Engineer: The target is a plasmid stabilisation system protein from Cardiobacterium, and the binder is an antibody Fv, with residues numbered straight along each chain.
Target sequence: MYRIRWRNLATAALEDIAAYIAEDNYYAAMRMVGKIRSATDNMIAFMPWMFPADDNRPDLRICTLARPYLIYYRILEDEYTVEIIDIIHAARGSKR
Starting antibody: VH: QVQLVQSGAEVKKPGSSVKVSCKASGYTYTVYVAHWVRQAPGQGLEWMGWIFLVTGKAQYNEKFKGRVTITADKSTSTAYMELSSLRSEDTAVYYCARDYDGYLYWGQGTTVTVSS VL: DIQMTQSPSSLSASVGDRVTITCKASQNIDDVVAWYQQKPGKAPKSLISSASTLQSGVPSRFSGSGSGTDFTLTISSLQPEDFATYFCQQLLKVPFTFGQGTKVEIK

In silico complex, binder last:
Amino acid sequence: MYRIRWRNLATAALEDIAAYIAEDNYYAAMRMVGKIRSATDNMIAFMPWMFPADDNRPDLRICTLARPYLIYYRILEDEYTVEIIDIIHAARGSKR
Amino acid sequence: QVQLVQSGAEVKKPGSSVKVSCKASGYTYTVYVAHWVRQAPGQGLEWMGWIFLVTGKAQYNEKFKGRVTITADKSTSTAYMELSSLRSEDTAVYYCARDYDGYLYWGQGTTVTVSS
Amino acid sequence: DIQMTQSPSSLSASVGDRVTITCKASQNIDDVVAWYQQKPGKAPKSLISSASTLQSGVPSRFSGSGSGTDFTLTISSLQPEDFATYFCQQLLKVPFTFGQGTKVEIK
């Protein structure tokens, strides 16, 4: 399984998502964080090639297992590492 | 497996400040929310504030009227709570608690005694 | 601020008893409530989140219920290790206030 490395931008995005949801419900925020981390740790780390490349950023792949959030990552094959680049709400991430 | 270690007990004079540290170990990566909670002798628990460790965004209990400052150092996985203009009623055990996937992990507590 | 009122403030019970502790919020907080156990000289330990979700590693004799303003922690068969003070906490709005605590003594 691949190592998971979080870029500071992605970790900050995850914290901002949690802060936003926690304005309404602390436990809902923590559940969403857990869903996003489960997608990275239990799916992307094992099968990083299963998710499609982004049309606008073809060097990035998009995991959709934590709706409404899109997990942008890249595969560093030489390092056997997946790098989590950003997490974007689907409504704000669509540019097509 | 997350282990939280807080700094040692402190004795302070009224009007001074105290800064308590809370270091986490035994984790590889995660989003940490750190809470600070205090408990005066024979009293209940009082929430002081919380922080997101990477962004440094914090919220406070207004009871402390800007006397509390919560900060974090991601590189050492350490959260800090500083309480200024200490009064005798600030004598308490100060706890940090970190949330990981909906589970809270508590530090051992730091006794702060404010006396003249 | 949202106030959390626990009852009773203390109780004595025998091993094997069913113990019920209640917590009332000053306004609707849906299910955004936690329960904690604190033994003398120790940090609190999480028992329940979201009013009814049992934390991993907590014995199944502990349960939580309630929604809105009225919440209950129940110990179905009290054990000697359950001697402690129990707290509820609301996590809907900052400041995330605690109840005053309920001391459970074992005879």
Every structure and every verdict on binding here is computed; nothing has been measured. The first step is heavy-chain Y32→Q plus heavy-chain V54→T. What do the old residues touch?

Analyst: Y32, in CDR-H1, makes only slight contact with the target's E15. V54, in CDR-H2, packs against the target's T11, A12 and E15, and its backbone hydrogen-bonds to E15. With both mutations, predicted binding is stronger, so the pair becomes the baseline. Q32 still makes only slight contact with E15. T54 keeps all of V54's contacts and adds a side-chain hydrogen bond to E15. That bond probably helps, since a hydroxyl suits an acidic neighbor better than a purely greasy side chain does, but the two mutations aren't separated.

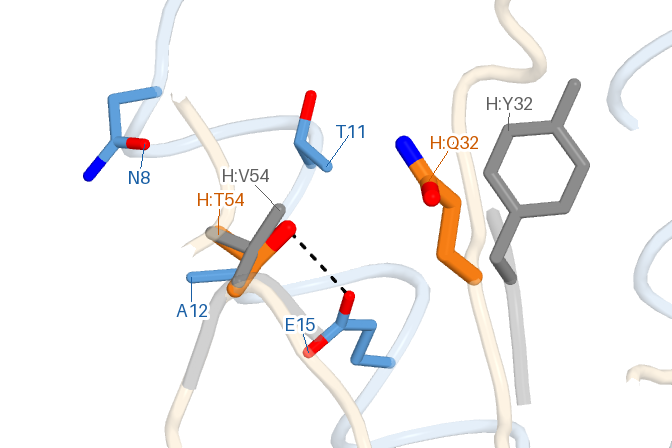
Heavy-chain V54→T and Y32→Q near the target's T11, A12 and E15, with old side chains in gray, new ones in orange and target residues in blue. These views use one predicted model apiece and draw its polar contacts as dashes; the text goes by what most predictions agree on, which may be fewer bonds.

Engineer: Next is light-chain L91→W plus L92→E, both in CDR-L3. L91 packs on the target's Y26 and Y27 and pairs backbone to backbone with Y26. L92 only grazes the target's A22, E23 and D24.

Analyst: Predicted binding is essentially unchanged, and the baseline stays. W91 keeps all of L91's contacts. E92 gains a backbone-to-backbone hydrogen bond with the target's N25, and heavy-chain D101 forms a salt bridge with the target's R37. One possible offset is that E92 brings negative charge close to the target's acidic E23 and D24.

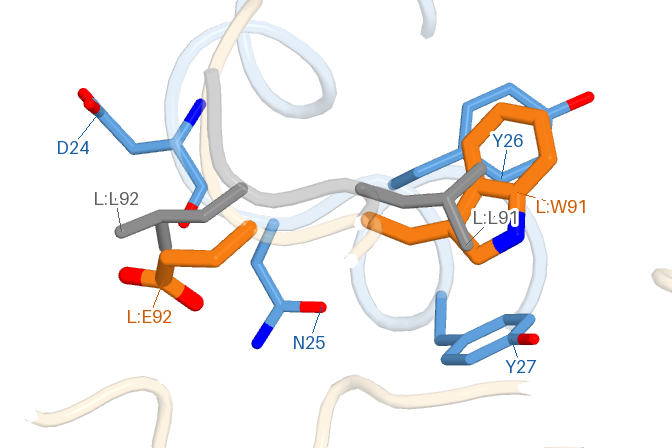
Light-chain L91→W and L92→E, drawn with the target's D24, N25, Y26 and Y27.

Engineer: The next step changes light-chain position 92 alone, L92→V. The leucine has the same slight contacts as before. Does a smaller greasy residue matter?

Analyst: It is expected to help, and V92 joins the baseline. Yet V92 has the same light contacts with the target's A22, E23 and D24 that L92 had, so the contacts don't explain the gain.

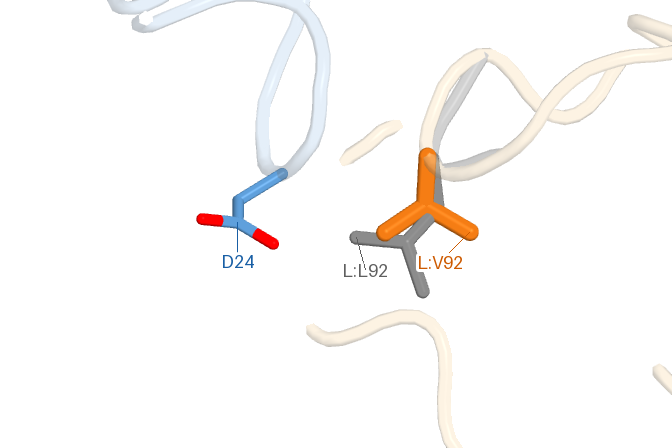
Light-chain L92→V beside the target's D24.

Engineer: Now heavy-chain K57→R, in CDR-H2. K57 forms a salt bridge with the target's D16.

Analyst: No clear change is predicted, so K57 stays. R57 keeps the salt bridge and also packs on the target's A19. Both side chains are positively charged, which probably explains why either one suits an acidic partner.

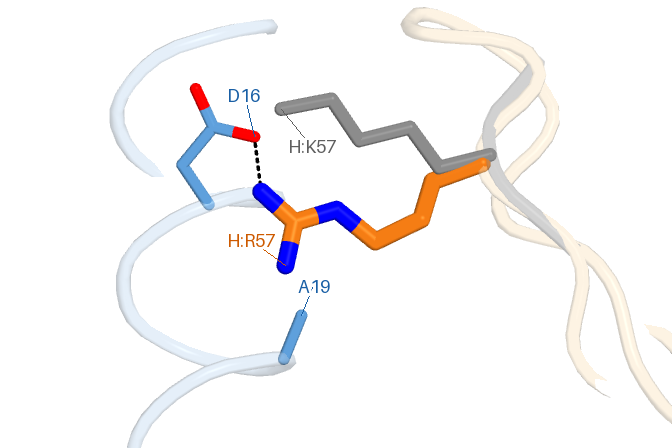
Heavy-chain K57→R with the target's D16 and A19.

Engineer: The next step joins heavy-chain T30→P, in CDR-H1, with light-chain V32→A, in CDR-L1. What are they giving up?

Analyst: T30 packs on the target's W6, and light-chain V32 packs on the target's N25 and Y27. Together the mutations leave predicted binding about level, and neither is carried forward. P30 reaches the target's W6, L14 and R37, while A32 has only faint contact with N25 and Y27. Heavy-chain T55 also loses its packing on the target's E15. Gains at one end may be cancelling losses at the other, but this pair can't show it.

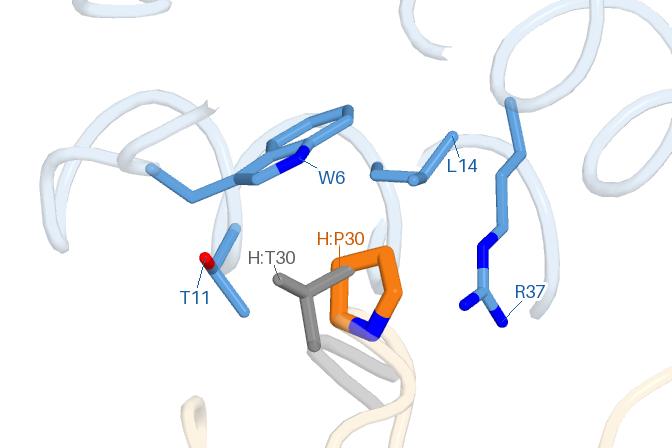
Heavy-chain T30→P near the target's W6, L14 and R37.

Engineer: Four mutations come next: heavy-chain V33→L, H35→F and T54→A, plus light-chain V92→N.

Analyst: V33 barely meets the target's M30. H35 packs on the target's Y26 and hydrogen-bonds to it. T54 has the contacts described in the first step, and V92 its slight ones. The combination makes no clear difference to predicted binding, and the baseline holds. L33 now packs on M30. F35 still packs on Y26 but, having no polar group, loses the hydrogen bond. A54 keeps its backbone bond to the target's E15 but loses the side-chain bond and the packing on T11 and A12. N92 still touches only lightly, and light-chain F96 stops packing on Y26. The L33 contact may offset some of these losses.

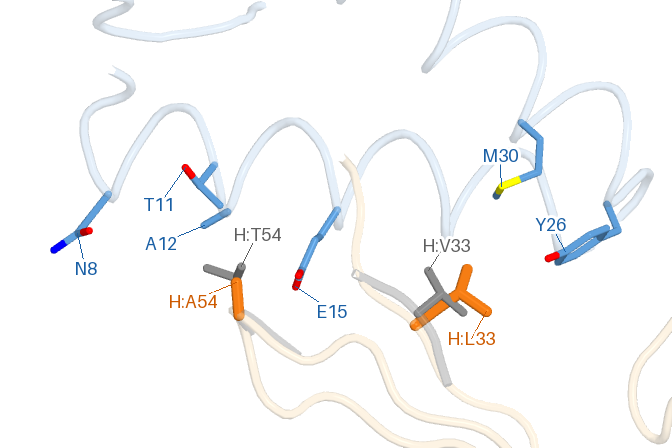
Heavy-chain T54→A and V33→L, with the target's T11, A12, E15 and M30 among the residues drawn.

Engineer: Another group of four: heavy-chain V31→I, Q32→G and T55→R, with light-chain V32→I. V31 packs on the target's L14, E15 and V33. T55 packs on the target's A12 and E15, and hydrogen-bonds to E15 through both backbone and side chain. Q32 and light-chain V32 touch what they did before.

Analyst: Predicted binding is far weaker, and all four are dropped. I31 shifts to the target's W6, T11 and L14, G32 has no steady contact, and light-chain I32 keeps its packing on N25 and Y27. R55 gains a salt bridge with the target's D16 but loses the side-chain bond to E15 and the packing around it. Nearby, heavy-chain T30 comes off W6 and W50 comes off A22. The new charge pair probably doesn't make up for the lost fit, though no single mutation can be blamed.

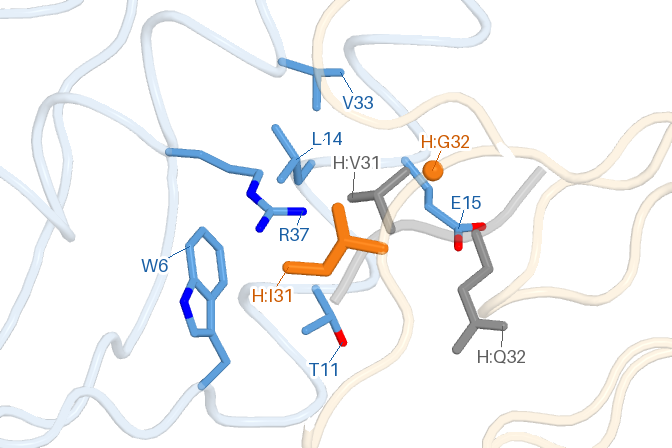
Heavy-chain V31→I and Q32→G, with the target's W6, T11, L14 and E15 among the residues drawn.

Engineer: A single mutation now, heavy-chain G102→D in CDR-H3. The glycine lightly touches the target's Y27 and M30.

Analyst: It is expected to hurt, so G102 remains. D102 touches the same two residues just as lightly, and the contacts give no reason for the drop.

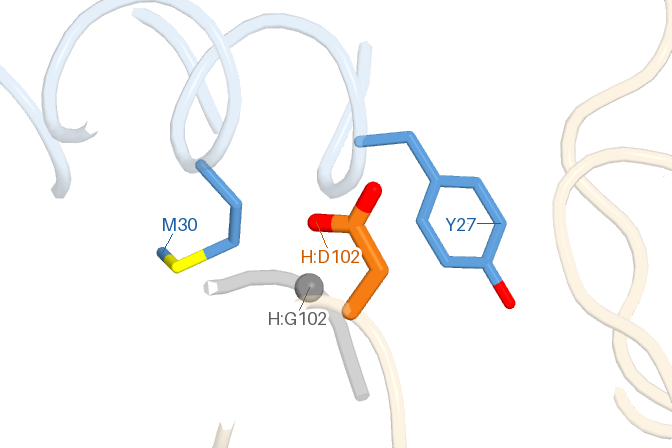
Heavy-chain G102→D beside the target's Y27 and M30.

Engineer: Next are heavy-chain T54→S and L104→N, with light-chain S50→R and F96→R.

Analyst: T54 still packs on the target's T11, A12 and E15 and bonds to E15. L104 grazes the target's Y26, S50 lightly touches Y27 and R31, and F96 packs on Y26. The set makes predicted binding far weaker, and the baseline is kept. S54 holds its bonds to E15 but loses T11 and A12. N104 has no steady contact. R50 packs on Y27 and R31, and R96 swaps its packing on Y26 for a hydrogen bond to the backbone of the target's A22. Placing R50 against the target's R31 sets like charges side by side, a likely part of the cost.

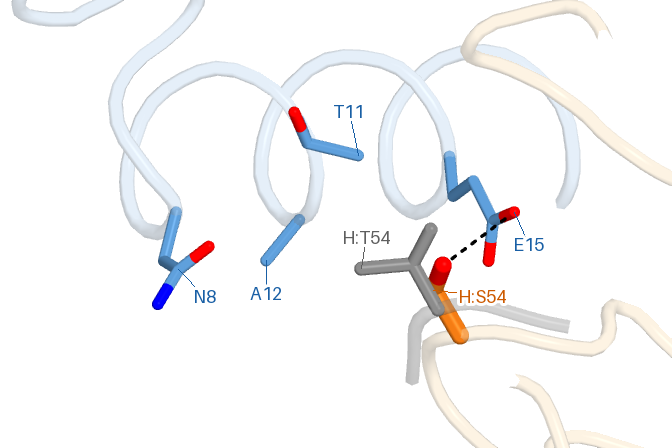
Heavy-chain T54→S near the target's T11, A12 and E15.

Engineer: Then heavy-chain Y29→E, W50→F, K57→Y and D99→M. Y29 packs on the target's V33 and R37, W50 on A22 and Y26. K57 has its salt bridge to D16, and D99 hydrogen-bonds to Y26 and packs on Y26 and M30.

Analyst: This group is expected to hurt badly, and none of it is kept. E29 does gain a salt bridge with the target's R37. But F50 touches only Y26, Y57 packs on A19 without the D16 salt bridge, and M99 barely meets Y26. Losing the positive charge opposite D16 is a plausible contributor, one of several.

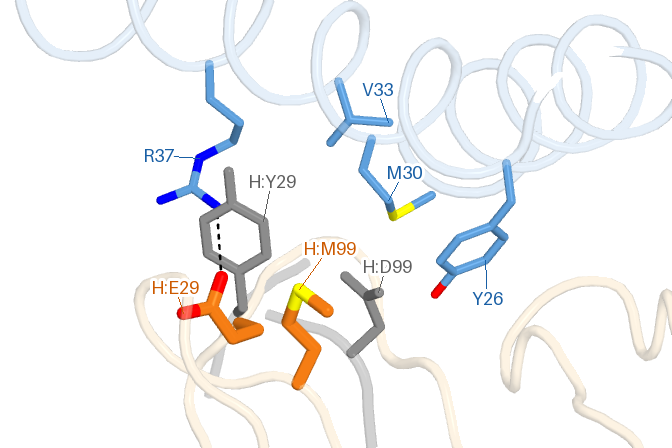
Heavy-chain D99→M and Y29→E, drawn with the target's Y26, M30, V33 and R37.

Engineer: Positions 29 and 99 change again: heavy-chain Y29→L, T30→P and D99→V, with light-chain F96→L. The old residues have the contacts already given.

Analyst: Predicted binding is stronger, and all four enter the baseline. L29 only grazes the target's R37, and V99 has no steady contact, so the hydrogen bond to Y26 is gone. P30 packs on W6 and R37, and L96 still packs on Y26. Heavy-chain W50 and F52 now both pack on the target's M30, and K57 adds packing on A19. That extra greasy contact around M30 may outweigh the lost bond, but the four mutations can't be ranked against one another.

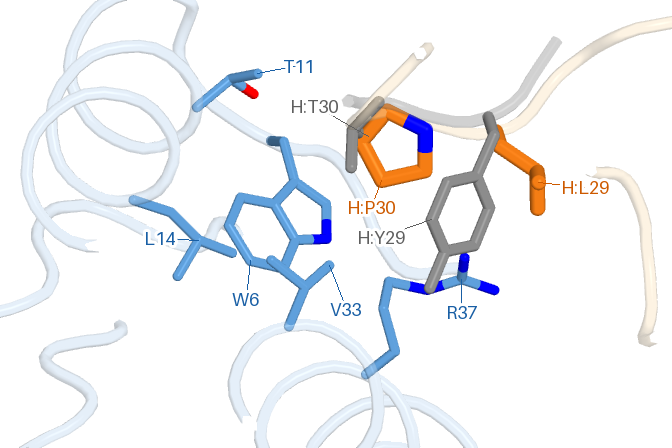
Heavy-chain T30→P and Y29→L, with the target's W6, V33 and R37 among the residues drawn.

Engineer: Light-chain V32→A returns, this time alone. In the new baseline V32 packs on the target's Y27.

Analyst: Predicted binding stays about where it was, so V32 is retained. A32 still packs on Y27, light-chain D31 adds a hydrogen bond and packing there, and light-chain V92 packs on the target's N25. A small greasy residue seems to be enough here.

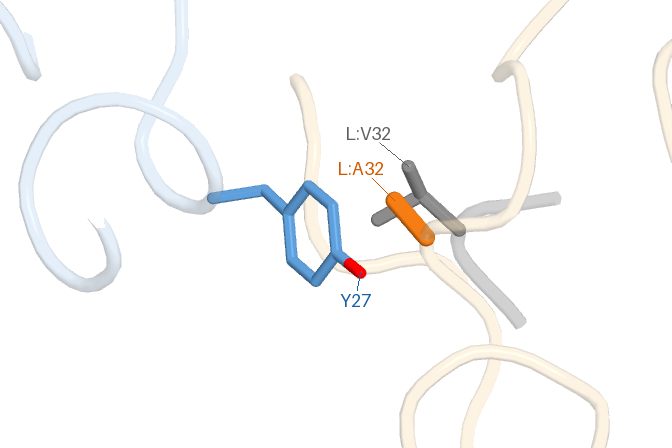
Light-chain V32→A beside the target's Y27.

Engineer: Now heavy-chain T55→I by itself. T55 packs on A12 and E15 and bonds to E15 through backbone and side chain.

Analyst: Predicted binding is far weaker, and T55 stays. I55 packs on the target's A12, E15 and D16 and keeps the backbone bond, but its side chain can't hydrogen-bond to E15. Heavy-chain K57 also loses its salt bridge with D16. A greasy side chain between two acids is probably a poor match.

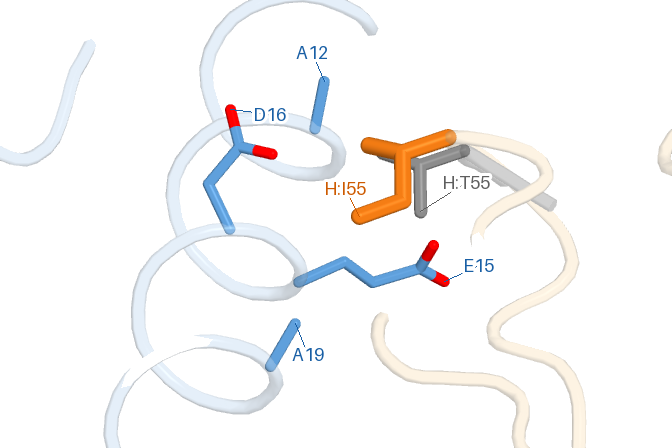
Heavy-chain T55→I with the target's A12, E15 and D16.

Engineer: Light-chain V92→S is next, also alone. V92 now pairs backbone to backbone with the target's Y26.

Analyst: It is expected to hurt badly, so the valine is kept. S92 gives up that pairing, and its side chain bonds to the backbone of the target's D24 instead. Heavy-chain W50 and F52 lose their packing on M30, and K57 loses A19. The lost greasy contact is a likely reason, though why one small change reaches so far isn't clear.

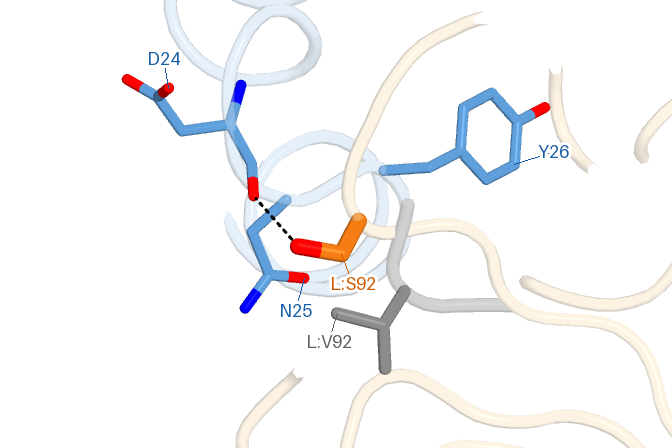
Light-chain V92→S with the target's D24, N25 and Y26.

Engineer: And heavy-chain V33→L, F52→W and T54→S, with light-chain L91→P? V33 packs on M30, and F52 on E15, A18, A19 and M30. T54 packs on T11 and A12 and bonds to E15. L91 packs on Y26 and pairs with the backbone of Y27.

Analyst: Predicted binding is weaker, and the baseline stands. L33 adds packing on the target's Y26, and W52 matches F52's contacts. S54 again loses T11 and A12, P91 keeps its backbone pairing but not its packing on Y26, and heavy-chain W50 comes off M30. Less greasy contact with Y26 and M30 may be the cost, but the mutations aren't separated.

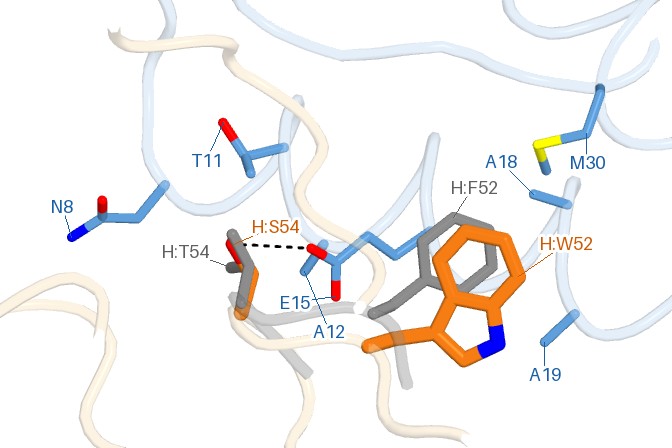
Heavy-chain F52→W and T54→S, with the target's T11, A12, E15 and M30 among the residues drawn.

Engineer: Which design stands as the best?

Analyst: The baseline from the step that brought in L29, P30, V99 and L96. It also carries heavy-chain Q32 and T54 and light-chain V92, and its predicted binding is far stronger than the starting antibody's.
Best design: VH: QVQLVQSGAEVKKPGSSVKVSCKASGYTLPVQVAHWVRQAPGQGLEWMGWIFLTTGKAQYNEKFKGRVTITADKSTSTAYMELSSLRSEDTAVYYCARVYDGYLYWGQGTTVTVSS VL: DIQMTQSPSSLSASVGDRVTITCKASQNIDDVVAWYQQKPGKAPKSLISSASTLQSGVPSRFSGSGSGTDFTLTISSLQPEDFATYFCQQLVKVPLTFGQGTKVEIK

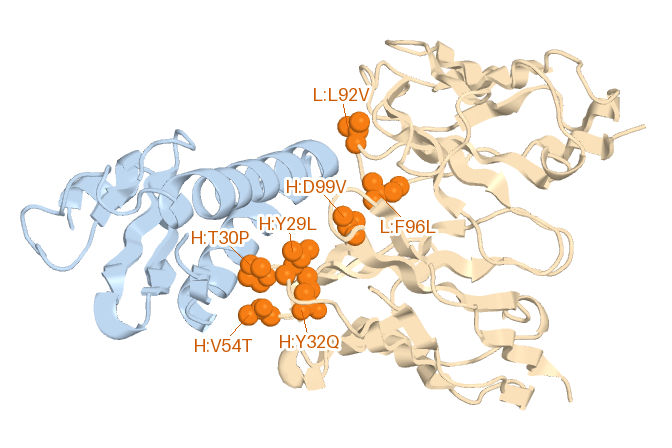
The whole complex, with the target in pale blue, the binder in pale orange and the side chains that differ from the start as orange spheres.

Engineer: So what does this target want from a binder?

Analyst: The predictions favor a heavy chain that meets the target's acidic residues with matching chemistry. Position 55 is the clearest case: threonine bonds to E15, isoleucine alone is expected to hurt badly, and arginine does no better within a group. Position 57 wants a positive charge for D16; lysine and arginine look equivalent, and tyrosine appears only in a group that fares far worse. At 54, threonine looks sound, but alanine and serine were tried only alongside other mutations.

Around the target's Y26, Y27 and M30, the predictions favor greasy or aromatic side chains: heavy-chain W50 and F52, and light-chain L91 and L96. Heavy-chain H35 adds a hydrogen bond to Y26, though phenylalanine there, within a group, brought no clear loss. Light-chain 92 favors valine over leucine and strongly over serine, while light-chain 32 tolerates alanine. Proline at heavy-chain 30 packs well on W6, but its own share of the gain is unknown.

What to avoid is a greasy residue at heavy-chain 55 and aspartate at heavy-chain 102. More tentatively, avoid arginine at light-chain 50, where it faces the target's own R31.